Target, a NIPSNAP domain-containing protein from Actinomycetes: MFYEIRTEHARPGRGAELARYLDETVIPLHREQGMQVVGSFTGAADTVVWIRRFEDDADRERILEAVHQDPRCAAPAAAVSALTSDPAATIRLVPTAGSALR

Starting nanobody (VHH), numbered sequentially rather than by an antibody scheme: QVQLVESGGGLVQPGGSLRLSCAASGRGFSTLNINWVRQPPGKGLEWVSGISGKTGATTYADSVEGRFTIIRDNDKKMVYLQMTSLKTEDTAVYYCARTERDQFLLHYEGQGTQVTVSS

Structure prediction before any mutation:
Amino acid sequence: MFYEIRTEHARPGRGAELARYLDETVIPLHREQGMQVVGSFTGAADTVVWIRRFEDDADRERILEAVHQDPRCAAPAAAVSALTSDPAATIRLVPTAGSALR
Amino acid sequence: QVQLVESGGGLVQPGGSLRLSCAASGRGFSTLNINWVRQPPGKGLEWVSGISGKTGATTYADSVEGRFTIIRDNDKKMVYLQMTSLKTEDTAVYYCARTERDQFLLHYEGQGTQVTVSS
Repeated sequence: MFYEIRTEHARPGRGAELARYLDETVIPLHREQGMQVVGSFTGAADTVVWIRRFEDDADRERILEAVHQDPRCAAPAAAVSALTSDPAATIRLVPTAGSALR
Repeated sequence: QVQLVESGGGLVQPGGSLRLSCAASGRGFSTLNINWVRQPPGKGLEWVSGISGKTGATTYADSVEGRFTIIRDNDKKMVYLQMTSLKTEDTAVYYCARTERDQFLLHYEGQGTQVTVSS
């Protein structure tokens, strides 16, 4: 089990728009394919962060492939491309012994 | 790594037809999800149509459904966009793009092909 912190880099001034689009369209499509989305956040400098939880690498690969093959995801991927300036950054994390997240 | 190169644009009158070509080189073309996107003058990128590598399923933006047809030929490593009943609003640079699985983005590297619809 691990968490993945994903940081999206919106174009200048587009952070709030990207956050709404992720919440309303992108995250629901990922959840429909079985992704556990733990939370989503706005950050400084027009960043938007969302946190995913996977049981293992096979779980991650299965879910990302299902999203990739979903015909409803092509238009949203184009919309995200138009709203962002750089590829998303990801960090894989494992909870500490004292973490409430499991 | 697959490279995608667009061609077949031109000047046409409203109501006309045109077929765009996307030529692929490299390995893995048959499994890629390929999309057409366009950039109208002074506007941002707009998704037009897509075709699944795995299933062959096609999708279209509402603005082009019924007028455009996306076609895939894996033997020739080609994707086409057959455009009919063209409107002035279809004027744009058209790009052929692949979907990035892990990035949830469209990737395109070609210069695009210009379609101009004017009387």

The site was mostly helical, taking in target Val26, His30 and much of the stretch from Arg60 to Ser81, along with a strand bearing Arg6 and Glu8 and a loop around Pro87. The nanobody engaged it mainly through CDR3 residues 99 to 106. All structures and binding outcomes here were computed, and none was measured. Each trial was built on and compared with the best design so far, called the reference.

In the first trial, Leu105Arg had a positive predicted effect and became part of the reference. The leucine had rested on target Val80 and Ser81, whereas the arginine hydrogen-bonded to Thr84 and lay against Pro87. Its length and polar tip probably suited that loop.

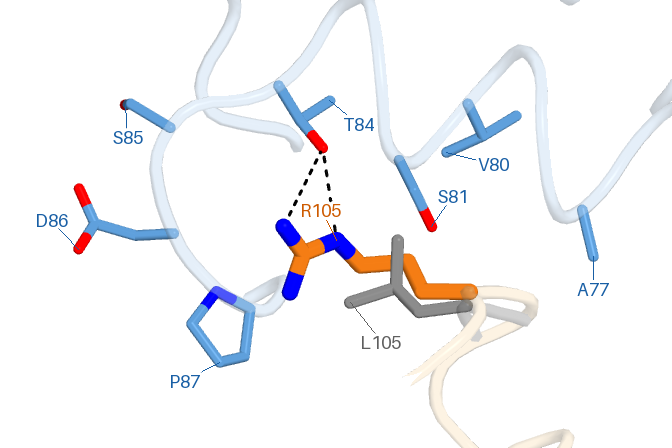
Leu105Arg near target Val80, Ser81, Thr84 and Pro87, with the old side chain gray, the new one orange and target residues blue. Here and below, any dashes link polar atoms that lie close in one sampled model; some don't hold up in repeat predictions, and the text doesn't count them.

With Lys54Gly/Arg105Glu, predicted affinity fell sharply. Glycine gave up the lysine's salt bridge to target Glu65. The glutamate left the target loop and paired with Arg6, but sat near the similarly charged Glu8, while binder Gln103 also lost its loop contacts. Either substitution could have been responsible.

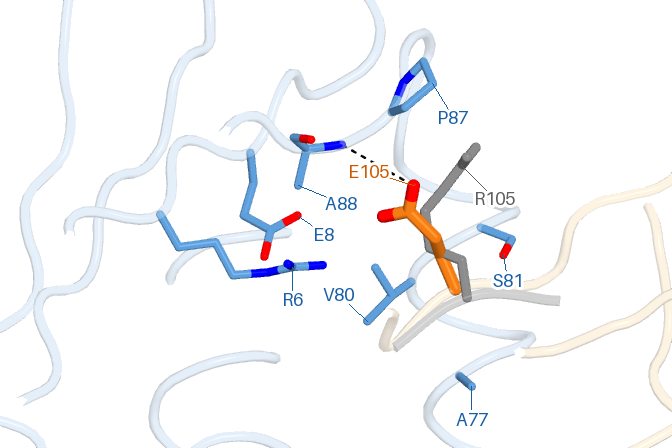
Arg105Glu with target Arg6, Glu8 and Pro87.

Asn33Tyr/Asp102Ser was computed to be unfavorable. The asparagine had hydrogen-bonded to both the backbone and side chain of target His68, and tyrosine exchanged this for packing against Pro71 and Ala74. Binder position 102 kept its backbone bond to target Arg6. That suggested the His68 bonds were the costlier loss, though neither substitution was tested alone.

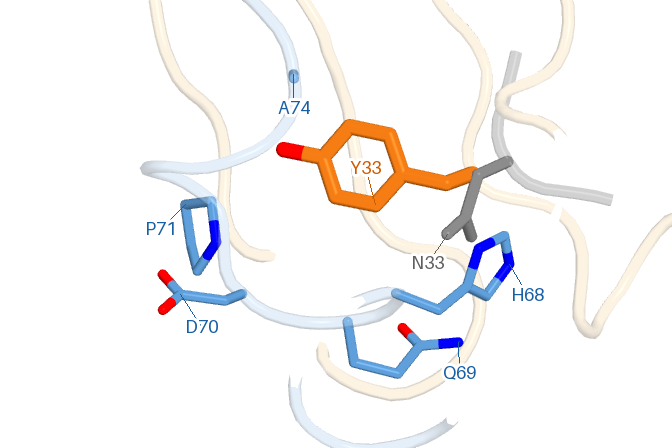
Asn33Tyr with target His68, Pro71 and Ala74.

Lys54Ser was predicted to be tolerated, leaving the reference unchanged. Serine lost the salt bridge to target Glu65 and hydrogen-bonded to Gln69, as binder Ser52 ceased to do so. The salt bridge therefore seemed dispensable, at least with a polar replacement.

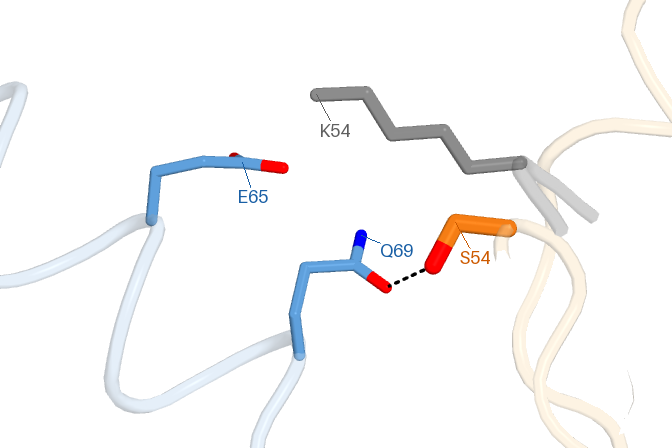
Lys54Ser beside target Glu65 and Gln69.

The predicted effect of Phe104Ser was negative. The phenyl ring had occupied a largely hydrophobic pocket formed by target Val26, His30, Val67, Cys73, Pro76, Ala77 and Val80. Serine instead hydrogen-bonded to target Arg6 and Glu8, which apparently did not repay the lost packing.

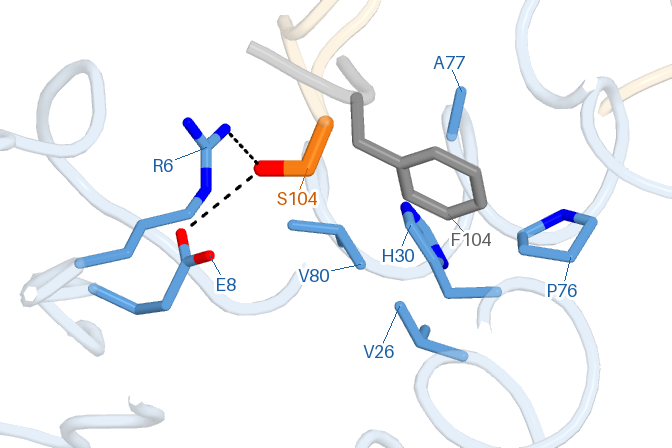
Phe104Ser with target Arg6, Glu8, Val26, His30 and Val80.

Gln103Asp/Phe104Met was predicted to be damaging. Methionine retained part of the pocket but missed target Val67, Ala77 and Val80. Aspartate only grazed target Arg6, where glutamine had made a backbone bond to it and also reached Pro87 and Ala88. Both losses plausibly contributed.

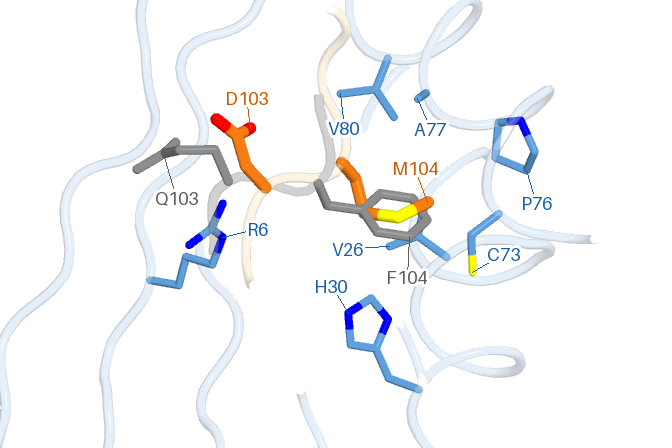
Gln103Asp/Phe104Met with target Arg6, Val26, His30, Cys73 and Pro76.

Phe104Lys lowered predicted affinity steeply. Of the target's pocket residues, lysine contacted only His30. A charged amine is costly to remove from water, which probably added to the penalty for losing the ring in such nonpolar surroundings.

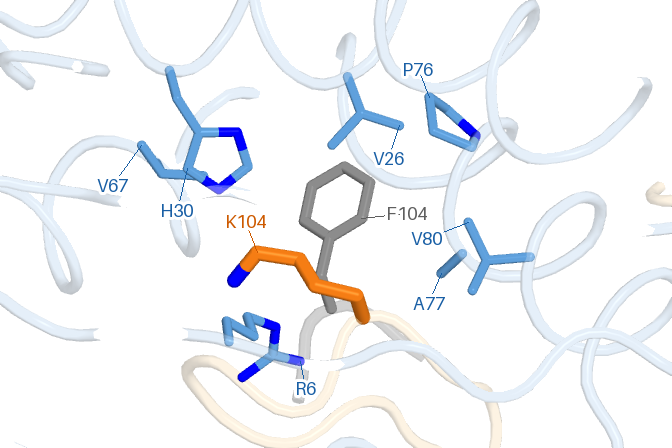
Phe104Lys among target Val26, His30, Val67 and Val80.

Thr59Asp was computed to be about neutral and was not kept. Threonine had leaned on target Pro71, while aspartate scarcely reached it, so this contact seemed to contribute little.

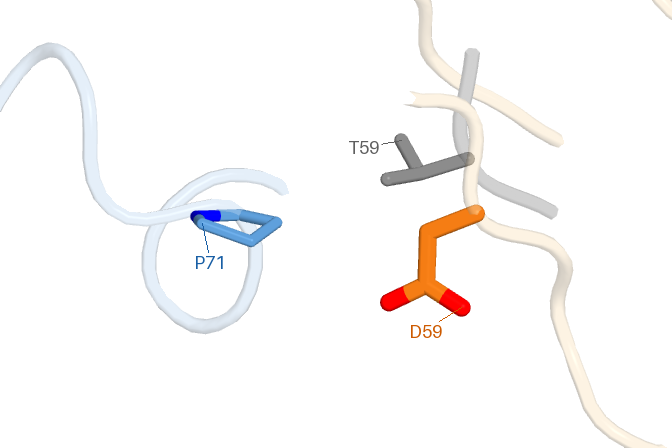
Thr59Asp beside target Pro71.

For Thr59Leu/Arg101Ser, the predicted effect was negative. Leucine preserved the contact with target Pro71. Serine still met target His68 but lacked the arginine's salt bridges to Glu61 and Glu65 and its packing against Leu64. Losing a positive charge opposite this acidic helix face was the likelier cause, although the trial did not isolate it.

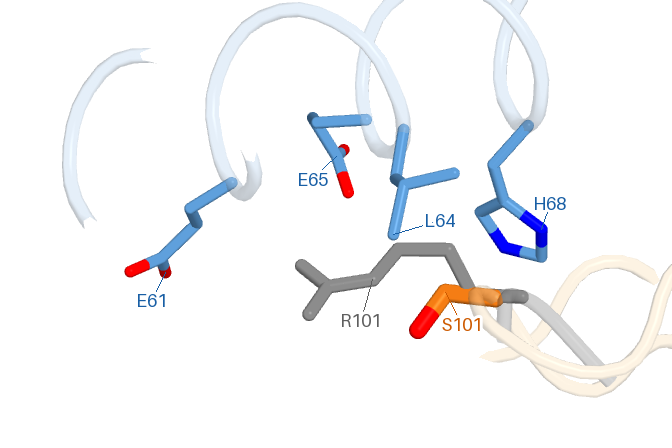
Arg101Ser facing target Glu61, Leu64, Glu65 and His68.

Ile34Met was predicted to be advantageous and joined Arg105 in the reference. Neither side chain made a lasting contact with the target, so the contacts did not explain the gain. An effect on the nanobody's own packing was possible but unproven.

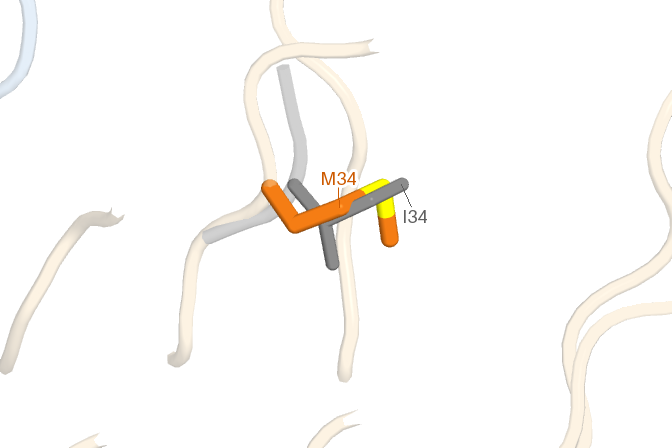
Ile34Met, with no target residue close enough to be drawn.

Asn33Ser/Arg101Pro was computed to be strongly unfavorable. Serine still hydrogen-bonded with target His68, but proline lost the salt bridges to Glu61 and Glu65 and the contact with Leu64. Proline also restricts the backbone and may have strained CDR3. New binder hydrogen bonds to target Gln69 evidently did not compensate.

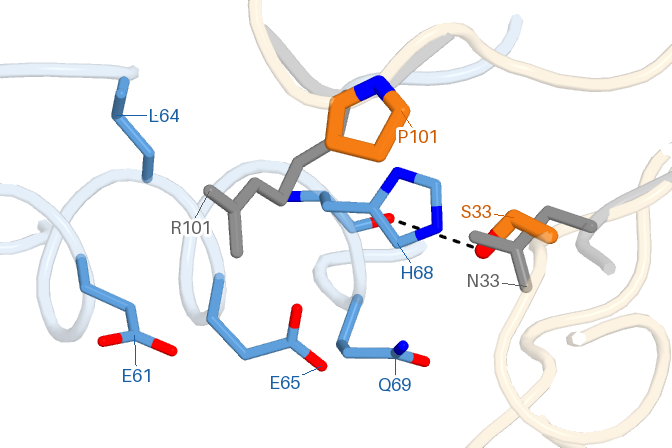
Asn33Ser/Arg101Pro with target Glu61, Leu64, Glu65, His68 and Gln69.

Asn33Thr left predicted affinity about level, and the reference kept asparagine. Threonine bonded with target His68 just as serine had, and nearby binder residues gained bonds to target Gln69. A small polar residue thus appeared sufficient, which pointed toward proline as the main problem in the preceding trial.

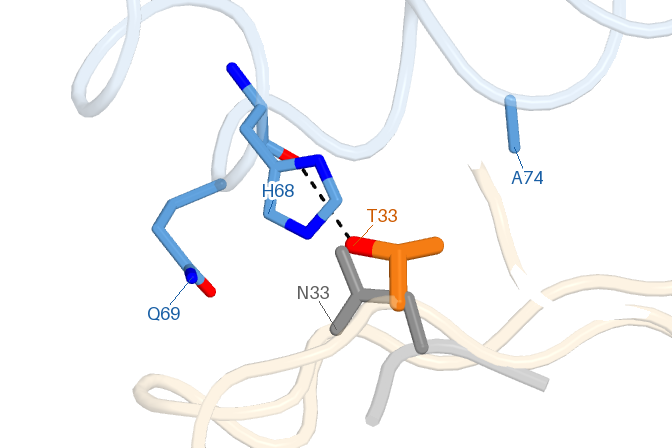
Asn33Thr beside target His68, Gln69 and Ala74.

Arg105His had a large negative predicted effect. Histidine hydrogen-bonded to and rested against target Ser81, giving up Thr84 and Pro87. Shorter and usually uncharged, it probably could not replace the arginine's reach to the loop.

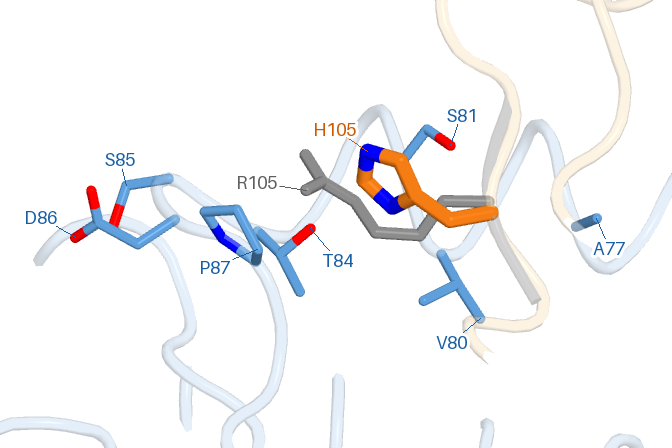
Arg105His with target Ser81, Thr84 and Pro87.

Predicted affinity fell with Leu106Met. Methionine kept the packing against target Ala77 and Ala78 and the backbone bond to Ser81, and even added Ala74. The contacts offered no clear reason for the drop, though the less flexible leucine may have suited this alanine-rich surface better.

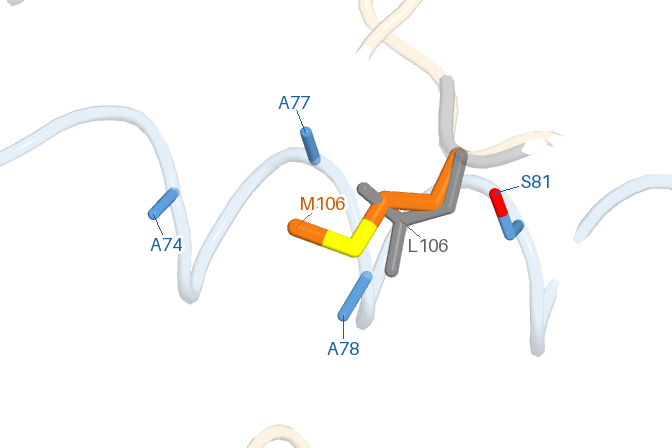
Leu106Met against target Ala74, Ala77, Ala78 and Ser81.

Ser52Val/Glu100Ser was computed to be favorable, and both substitutions entered the reference. Binder Ser52 had only brushed target Gln69, whereas valine packed against Gln69 and Pro71. Binder position 100 went from no persistent contact to a faint one with target His68. Elsewhere, binder Ala57 met target Pro71, and binder Arg105 gained a salt bridge to target Glu8 while nearing the like charge of Arg6. Better packing was a plausible explanation, but the credit could not be divided.

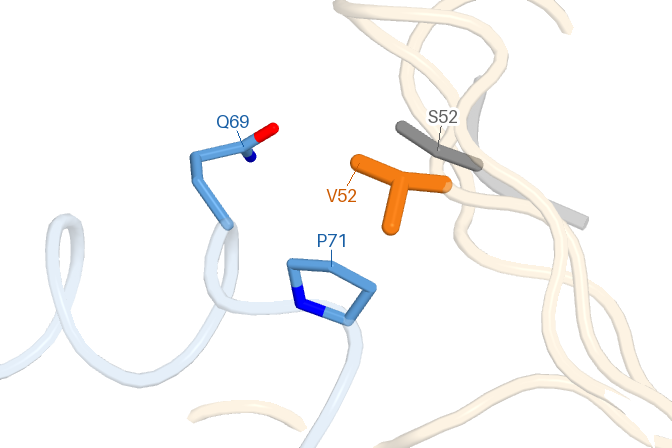
Ser52Val beside target Gln69 and Pro71.

Phe104Tyr was predicted to be severely damaging. Tyrosine kept most of the pocket contacts and hydrogen-bonded to the backbone of target Cys73, but lost Val67, while binder Gln103 let go of target Ala88. The pocket may have had too little room for the hydroxyl, displacing the ring and its neighbor.

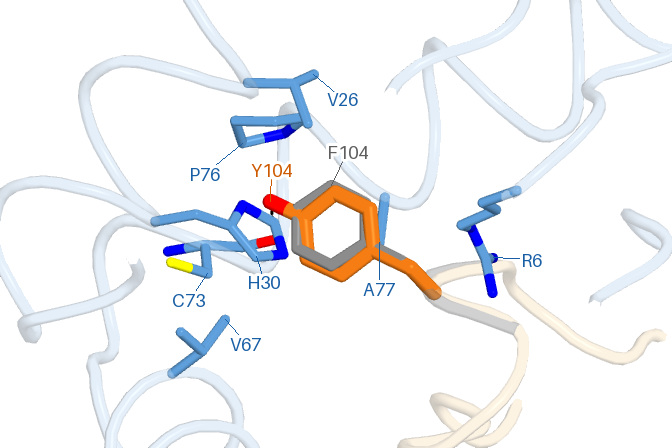
Phe104Tyr among target Val26, His30, Val67 and Cys73.

The best design overall carried Ile34Met/Ser52Val/Glu100Ser/Leu105Arg. Its predicted binding was far better than that of the starting nanobody, and its interface was modelled with confidence.

Its sequence: QVQLVESGGGLVQPGGSLRLSCAASGRGFSTLNMNWVRQPPGKGLEWVSGIVGKTGATTYADSVEGRFTIIRDNDKKMVYLQMTSLKTEDTAVYYCARTSRDQFRLHYEGQGTQVTVSS

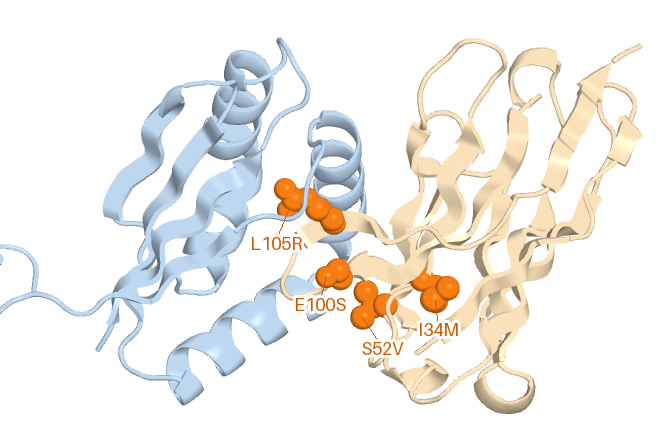
The whole final complex, with the target pale blue, the binder pale orange and side chains that differ from the start as orange spheres.

Taken together, the predictions favored a binder anchored by CDR3. Position 104 called for phenylalanine in the target's hydrophobic pocket, with serine, lysine and even tyrosine all doing worse. Arginine was preferred at 105, reaching target Thr84 and Glu8, and leucine over methionine at 106, against target Ala77 and Ala78. Paired substitutions also supported, less directly, keeping binder Arg101 opposite target Glu61 and Glu65, and binder Gln103 alongside target Arg6, Pro87 and Ala88.

Around that anchor, the predictions favored asparagine or threonine at binder position 33 for target His68, methionine at 34, and valine at 52 together with serine at 100. Positions 54 and 59 each accepted the single substitution tried there. The main things to avoid were polar groups in the pocket, histidine and probably glutamate at 105, and probably serine or proline at 101. An added hydrogen bond did not raise predicted affinity when it came at the expense of the pocket fit.